# Nanobody variants against a bacteriophage T5 Orf172 DNA-binding domain-containing protein

The target was a bacteriophage T5 Orf172 DNA-binding domain-containing protein from Enterobacterales.

Target sequence: MVRMTEGEIVMNGGWIYVFMTASDYGRYKVGFTKRNPILRLKQLRTGDPKIGFEVAFFIPDSLGIKLSALEAMLHEELGPSVEFWDEQKSEWFKGEPSDVWYELQSLLTTFGYEVTDFYQPYENKIVRFWEEEIISLFS

Starting nanobody, numbered sequentially along the chain: QVQLVESGGGLVQAGGSLRLSCAASGISFKFFVMAWYRQDPGKQRALVARINPFGVTEYDDSVKGRFTISRDNAKNTVHLQMNSLKPEDTAVYYCNALRTARGLDYWGQGTQVTVSS

Computed backbone of the complex, before any changes:
């Protein structure tokens, strides 16, 4: 069951999202959140107003996946990331955002998770959402 | 150098149990889907059981309820507990490690399991 609270949706799960930017078409960000991914997008736009939304995957809690561990694994598989001055890895990667969502979906299905485009809250399936669907869901 | 070393095979009576172990070295084990395959003479290897990095398992229908795959990411090991063994379970069993995003697909040398009636 989906419930709206103050611009957030409480779904029993979390999100892995892919953002891109018109400031540099050759890079994208992969991150996670337990909240509305549009809120994360808005936060990042204070530093780069051209950041856009490519895709997000809803990960039900029922799958027993720790989101931070999945994100770290995805970052390692996508590497190398764009590095900061102090050689710390960022969450930004060079490449085409559309190639990335394909790679993420392929990884998830290799792990044995079913990925679908239709959300049904009683199912143990990962759900791919495009930006328009996320905006509609949280509006 | 990557190595997958199987152990625990052997001869056992029908109805008995064996525990296969696979020790992995030279890989970042926690990123791999680990699996056990079996090979009958003249046939391609067939999936018996697999376990992803988060512990999600899949089994061939013929072994459900009898076999249990497990992994220990701290020890870089994967195990197959084989209970209620039948003569049909006789085969060479192979450990497999798969990391698709890196194009990495590694195999052990195999361990013989023989179940006598």
């Amino acid at each position: 069951m989906v419930r709206m609270t103050e611009g957030e949706i409480v779904m029993n799960g979390g999100w892995i999202y892919v953002f891109m930017t018109a400031s540099d078409y050759g890079r994208y960000k992969v991150g996670f959140t337990k909240r509305n991914p549009i809120l994360r997008l808005k936060q990042l736009r204070t530093g780069d107003p051209k950041i856009g939304f490519e895709v997000a995957f809803f990960i039900p809690d029922s799958l027993g996946i720790k989101l931070s561990a999945l994100e770290a694994m995805l970052h390692e598989e996508l590497g190398p990331s764009v590095e900061f001055w102090d050689e710390q890895k960022s969450e930004w990667f060079k490449g085409e955002p559309s190639d990335v969502w394909y790679e993420l979906q392929s990884l998830l299905t290799t792990f044995g998770y079913e990925v679908t485009d239709f959300y049904q809250p009683y199912e143990n399936k990962i759900v791919r959402f495009w930006e328009e669907e996320i905006i509609s869901l949280f509006s | 150098q990557v190595q997958l070393v199987e152990s625990g095979g052997g001869l056992v009576q029908a109805g008995g149990s064996l525990r296969l172990s696979c020790a992995a070295s030279g890989i970042s084990f926690k990123f791999f889907v680990m699996a056990w395959y079996r090979q009958d003479p003249g046939k391609q290897r067939a999936l018996v059981a697999r376990i992803n990095p988060f512990g999600v398992t899949e089994y061939d229908d013929s072994v459900k309820g009898r076999f249990t795959i497990s992994r220990d990411n701290a020890k870089n090991t994967v195990h197959l507990q084989m209970n209620s063994l039948k003569p049909e379970d006789t085969a060479v069993y192979y450990c497999n490690a798969l990391r698709t995003a890196r194009g990495l697909d590694y195999w052990g040398q195999g361990t013989q399991v023989t179940v006598s009636s």

All structures and effects on binding were computed, and none was measured experimentally.

## 1. Position 31

Within the binder, changing F to V at position 31 in CDR1 greatly decreased predicted affinity. F31 had rested against target M73 and E76, and the variant could not be placed confidently. The starting interface may have depended on the ring's reach, and the starting design remained the current lead.

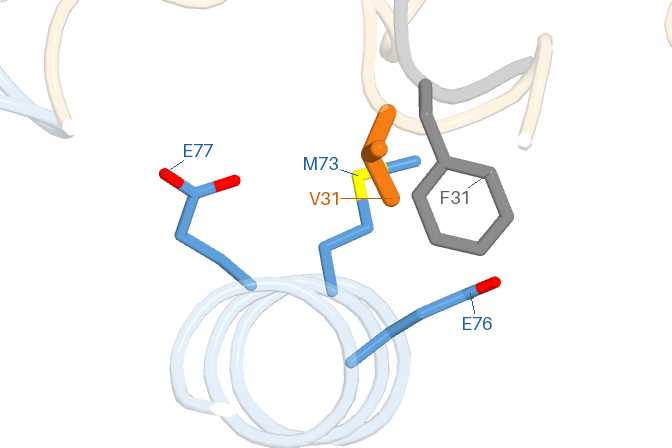
F to V at position 31 near target M73, E76 and E77, with the old side chain gray, the new one orange and target residues blue. The close-ups each come from a single predicted structure, whose polar contacts are dashed; the discussion ignores those that don't recur across predictions.

## 2. Positions 33, 52 and 102

Changing V to F at position 33, N to V at position 52 and R to V at position 102 appeared highly detrimental to predicted binding. Binder V33 and N52 had flanked target F111, with N52 hydrogen-bonding to its backbone and to Y113. Binder R102 had formed a salt bridge with target E77. No reliable binding mode emerged, and the loss could not be assigned to one change.

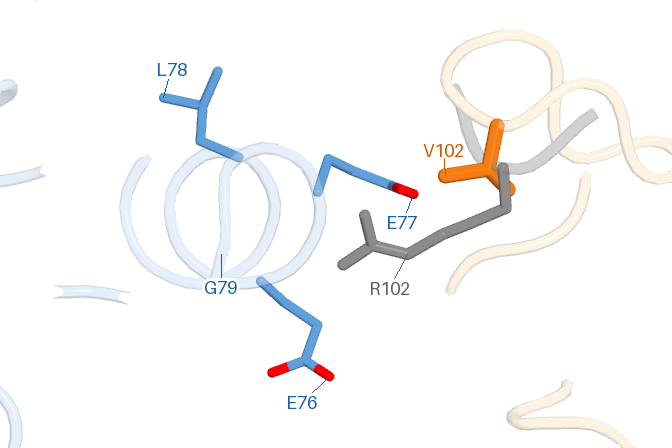
R to V at position 102, overlaid on the earlier pose near target E76, E77 and L78.

## 3. Position 102

With R changed to Y at position 102 in CDR3, predicted affinity came out behind the current lead's, and the pose was uncertain. Besides its salt bridge, binder R102 had hydrogen-bonded to the backbone of target E76 and E77. A neutral ring probably suited this acidic helix less well.

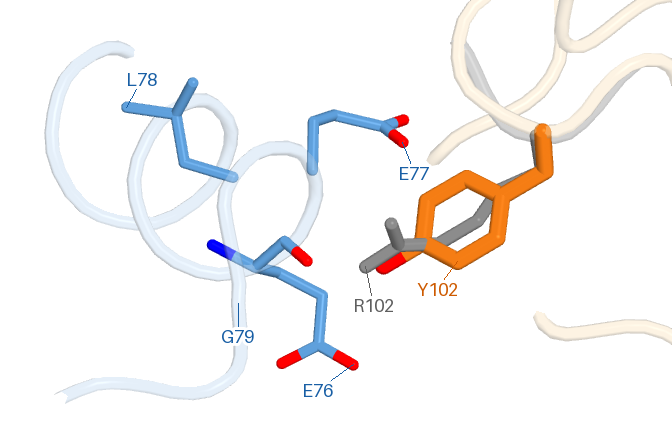
R to Y at position 102, overlaid on the earlier pose near target E76, E77 and L78.

## 4. Position 53

Changing P to S at position 53 in CDR2 sharply lowered computed affinity and left no dependable pose. Binder P53 had nestled against target M73 and F111. Serine offers less nonpolar surface and may also have loosened the loop.

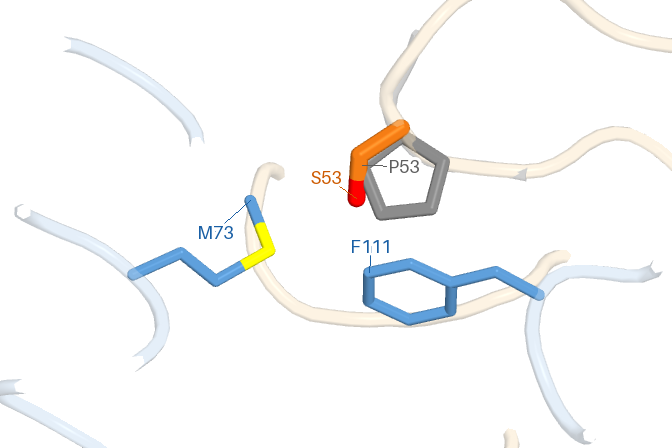
P to S at position 53, overlaid on the earlier pose beside target M73 and F111.

## 5. Positions 54, 98 and 100

Changing F to E at position 54, L to H at position 98 and T to P at position 100 appeared very harmful to modelled binding. Binder F54 had covered target I65, A69, L70, M73 and F111, while binder T100 met target T110 and binder L98 grazed it. The variant had no credible pose. A charge on F54's hydrophobic patch was a plausible cause, but was not tested alone.

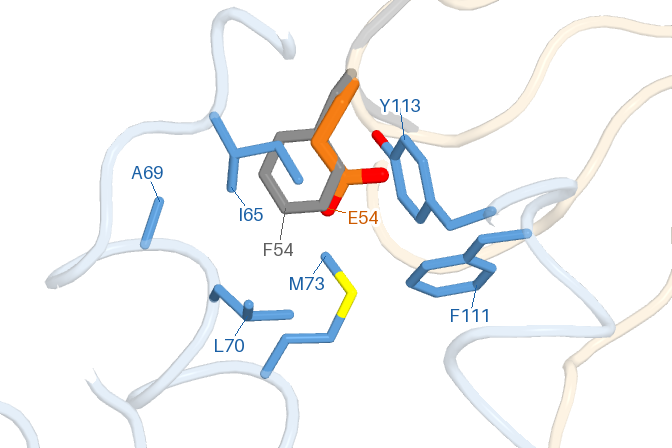
F to E at position 54, overlaid on the earlier pose among target I65, A69, L70, M73 and F111.

## 6. Position 99

With R changed to K at position 99 in CDR3, predicted affinity came out ahead, and the variant became the current lead. Binder R99 had paired with target E77 alone, whereas K99 formed salt bridges with both E76 and E77.

The surrounding loop also adjusted. Binder L98 settled against target T110, and binder A101 exchanged contact with target E77 for a backbone hydrogen bond to T110. Binder R102 gained a salt bridge with target E103 but lost its E76 hydrogen bond and E77 packing. The benefit may have reflected this wider rearrangement.

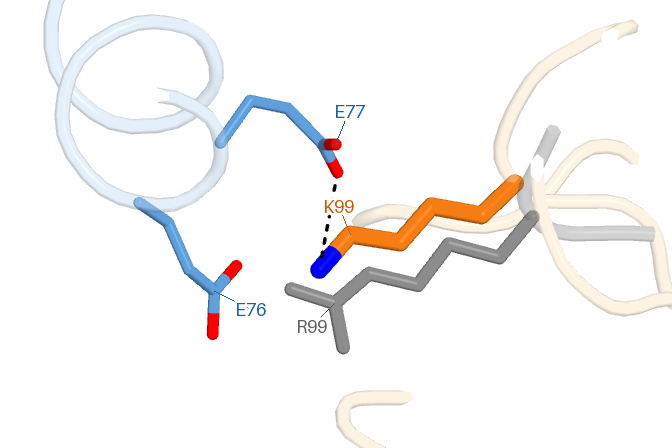
R to K at position 99 beside target E76 and E77.

## 7. Position 56

Changing V to L at position 56 in CDR2 increased predicted affinity and was carried forward. Binder V56 had touched only target Y113, while L56 also reached G112. The longer nonpolar side chain probably covered this target loop more fully.

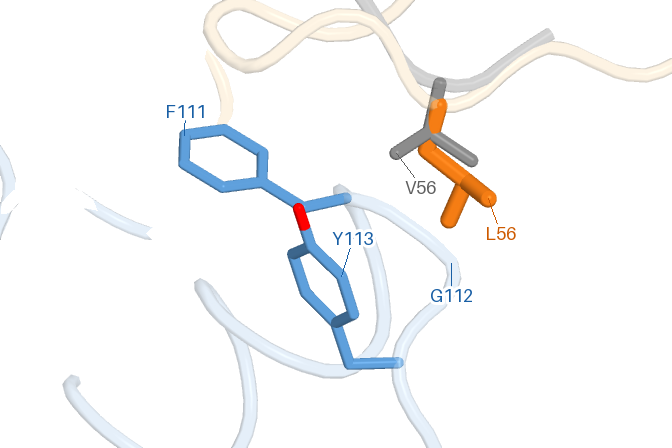
V to L at position 56 near target F111, G112 and Y113.

## 8. Positions 31, 100 and 101

Changing F to V at position 31, T to G at position 100 and A to I at position 101 appeared beneficial to predicted binding, and all three entered the current lead. Binder A101 had by then lacked a steady contact, but I101 lay against target E77, L78 and L107. Binder T100 had rested on target L107, whereas G100 only brushed the helix from S106 to F111. Binder V31 kept target M73 but lost E76, and binder F54 lost target A69 and Y113.

New hydrophobic contact in CDR3 may have offset these losses, although no change was isolated. The contrast with step 1 suggested that the effect of V31 depended on the rest of the binder.

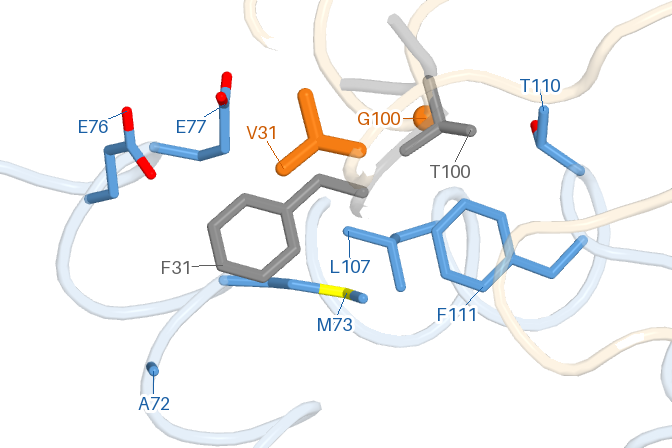
F to V at position 31 and T to G at position 100 near target M73, E76, L107 and T110.

## 9. Positions 28, 52 and 101

With S changed to T at position 28, N to Q at position 52 and I to E at position 101, computed affinity came out far behind the current lead's. The binding mode was unresolved. Binder S28 had only skimmed target E76, so the other changes were likelier causes. Binder Q52 may have been too long for N52's hydrogen bonds, and binder E101 would have brought an acid to target E77, L78 and L107.

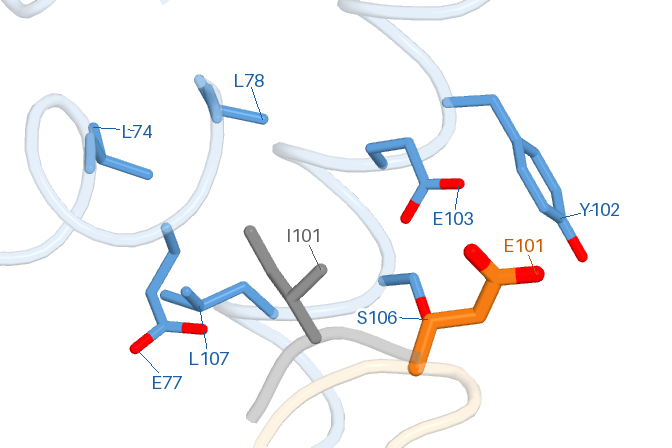
I to E at position 101, overlaid on the earlier pose near target E77, L78, E103 and L107.

## 10. Position 50

Changing R to D at position 50 in CDR2 decreased predicted affinity. Binder R50 had hydrogen-bonded to the backbone of target T110, whereas D50, short and unable to donate such a bond, made no lasting contact. Binder I101 also moved from target L78 and L107 to E103. New contacts from binder K30 and V31 to target E76 and E77, respectively, apparently did not compensate.

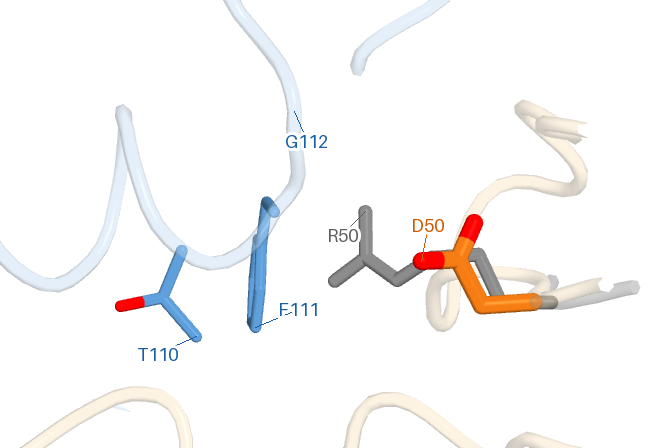
R to D at position 50 near target T110, F111 and G112.

## 11. Position 52

Changing N to F at position 52 in CDR2 appeared severely detrimental to modelled binding, and no trustworthy pose was found. The bulky ring could not reproduce the hydrogen bonds from binder N52 to target Y113 and the F111 backbone, which probably anchored the loop.

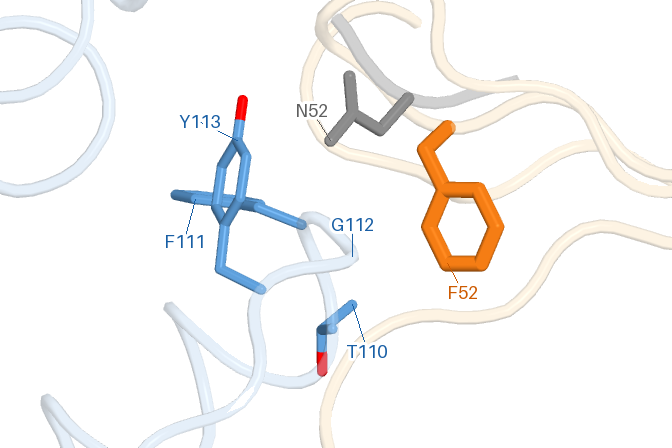
N to F at position 52 near target F111, G112 and Y113.

## 12. Position 33

With V changed to D at position 33 in CDR1, predicted affinity fell far behind the current lead's, and placement was unreliable. Binder V33 had sat against target T110 and F111, where burying a carboxylate would probably be costly.

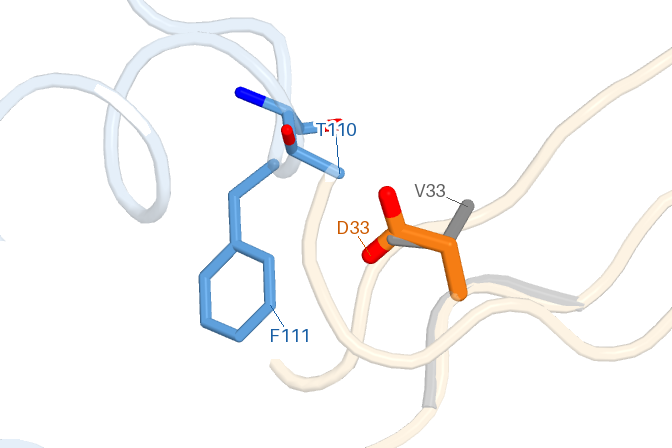
V to D at position 33, overlaid on the earlier pose beside target T110 and F111.

## 13. Position 101

Changing I to M at position 101 in CDR3 left predicted affinity essentially unaltered, and the current lead kept I101. Binder M101 preserved contact with target L78 and L107 while trading E77 for E103. Either nonpolar side chain seemed able to cover the two leucines.

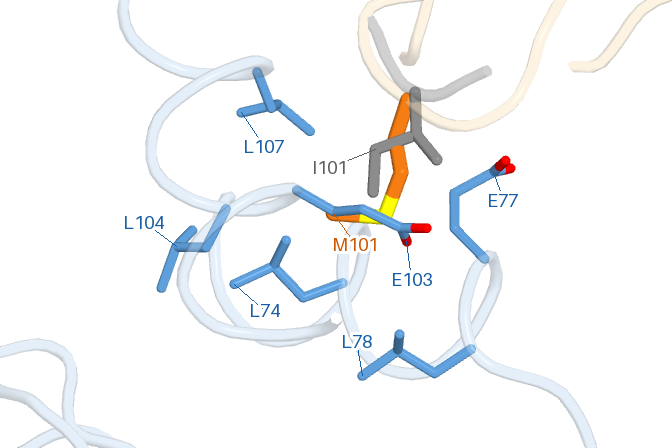
I to M at position 101 among target E77, L78, E103 and L107.

## 14. Positions 31, 33 and 101

Changing V to F at position 31, V to I at position 33 and I to S at position 101 appeared detrimental to computed binding. Binder F31 regained target E76, and binder I33 kept target T110 and F111. Binder S101, however, lost target L78 and only grazed E77, E103 and L107.

Elsewhere, binder F54 and K99 recovered earlier contacts, while binder L98 left target T110. Uncovering the target's leucines was a plausible cause of the decline, though the changes were not separated.

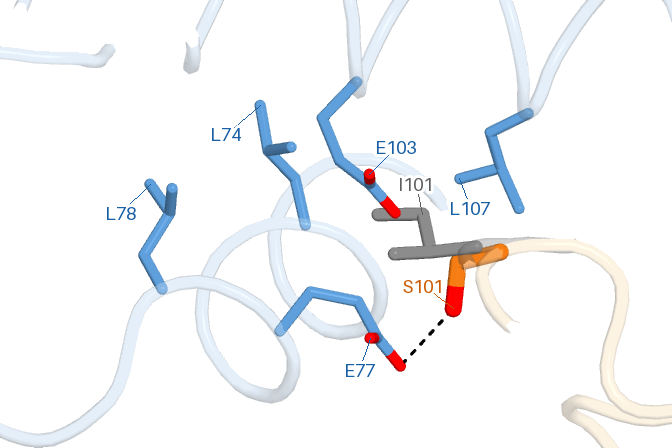
I to S at position 101 near target E77, L78, E103 and L107.

## 15. Position 52

With N changed to R at position 52, predicted affinity came out far behind the current lead's, without a convincing pose. Arginine can donate hydrogen bonds, but was probably too long to make those of binder N52 with target F111 and Y113.

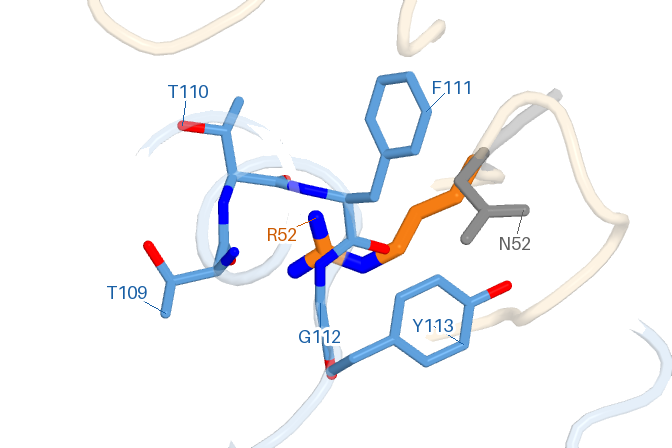
N to R at position 52, overlaid on the earlier pose near target T110, F111 and Y113.

## 16. Position 53

Changing P to K at position 53 greatly decreased modelled affinity and left the binder's placement in doubt. Like serine, lysine removed the rigid ring that had met target M73 and F111, and it also brought a charge to that nonpolar surface.

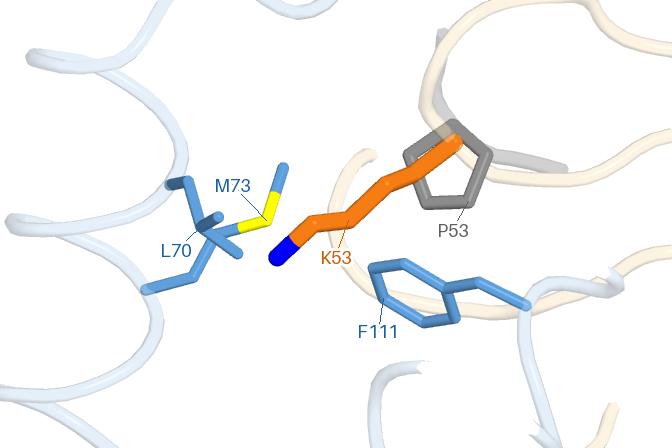
P to K at position 53, overlaid on the earlier pose near target L70, M73 and F111.

## 17. Position 100

Changing G to V at position 100 in CDR3 appeared strongly detrimental to predicted binding. Binder V100 pressed against target L107 and T110, which G100 had only brushed. Binder S28 and V31 gained contacts with target E76 and E77, respectively, while binder L98 lost target T110.

The contacts did not explain so large a drop. Because the similarly shaped T100 had served in earlier leads, any crowding may have been specific to the loop carrying I101.

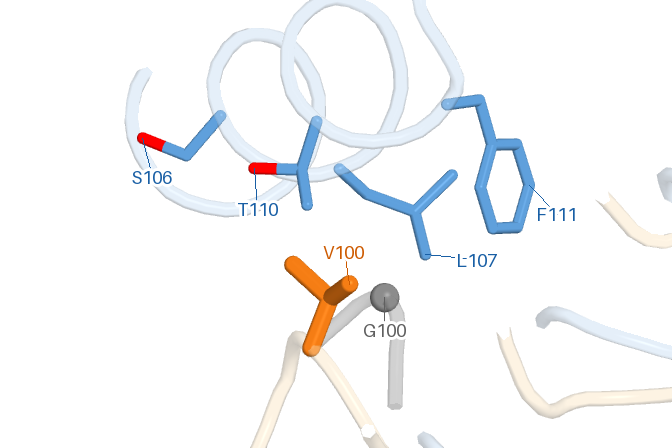
G to V at position 100 near target S106, L107, T110 and F111.

## 18. Position 33

With V changed to N at position 33, computed affinity came out far behind the current lead's. Binder N33 still touched target F111 and replaced packing against T110 with a hydrogen bond to its backbone, but binder R50 lost its own bond there. Together with the aspartate result, this suggested a preference for a nonpolar side chain.

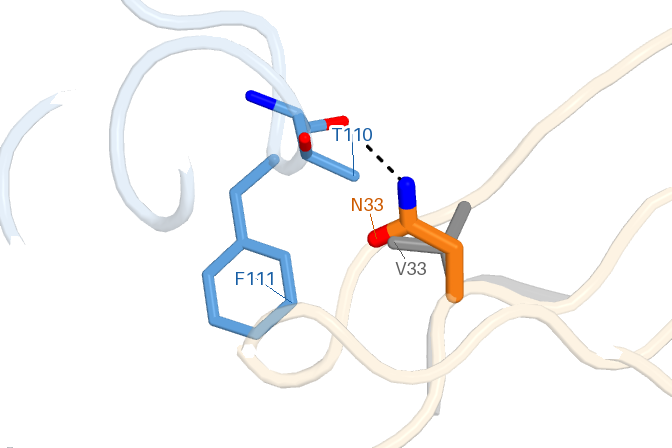
V to N at position 33 beside target T110 and F111.

## The final design and what the predictions favored

The best design came from step 8, with a confidently modelled interface and far better predicted binding than the start. It carried F to V at position 31, V to L at position 56, R to K at position 99, T to G at position 100 and A to I at position 101.

Final sequence: QVQLVESGGGLVQAGGSLRLSCAASGISFKVFVMAWYRQDPGKQRALVARINPFGLTEYDDSVKGRFTISRDNAKNTVHLQMNSLKPEDTAVYYCNALKGIRGLDYWGQGTQVTVSS

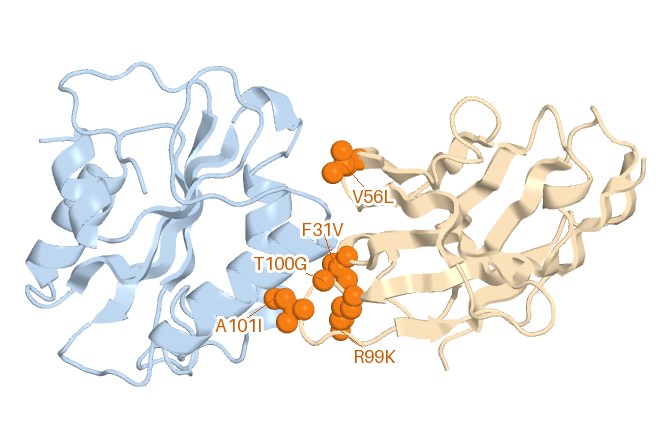
The final complex, with the target pale blue, the binder pale orange and side chains that differ from the start as orange spheres.

The predictions favored nonpolar cover for the target surface around M73 and F111, supplied by binder V33, P53 and F54, with L56 extending it to target G112 and Y113. They also favored precise hydrogen bonds, from binder R50 to the target T110 backbone and from the compact N52 to target Y113 and the F111 backbone.

In CDR3, they favored positive side chains at positions 99 and 102 facing target E77, with K preferred to R at 99. Either I or M suited position 101, over target L78 and L107, and G was preferred to V at the neighboring position 100. Position 31 could be V in the final context, though not in the starting one.

The predictions argued against polar or charged replacements at binder positions 33 and 53, larger side chains at 52, an acid at 50 and an aromatic ring in place of R102. Less directly, from combined changes, they disfavored an acid at 54 and acidic or small polar residues at 101.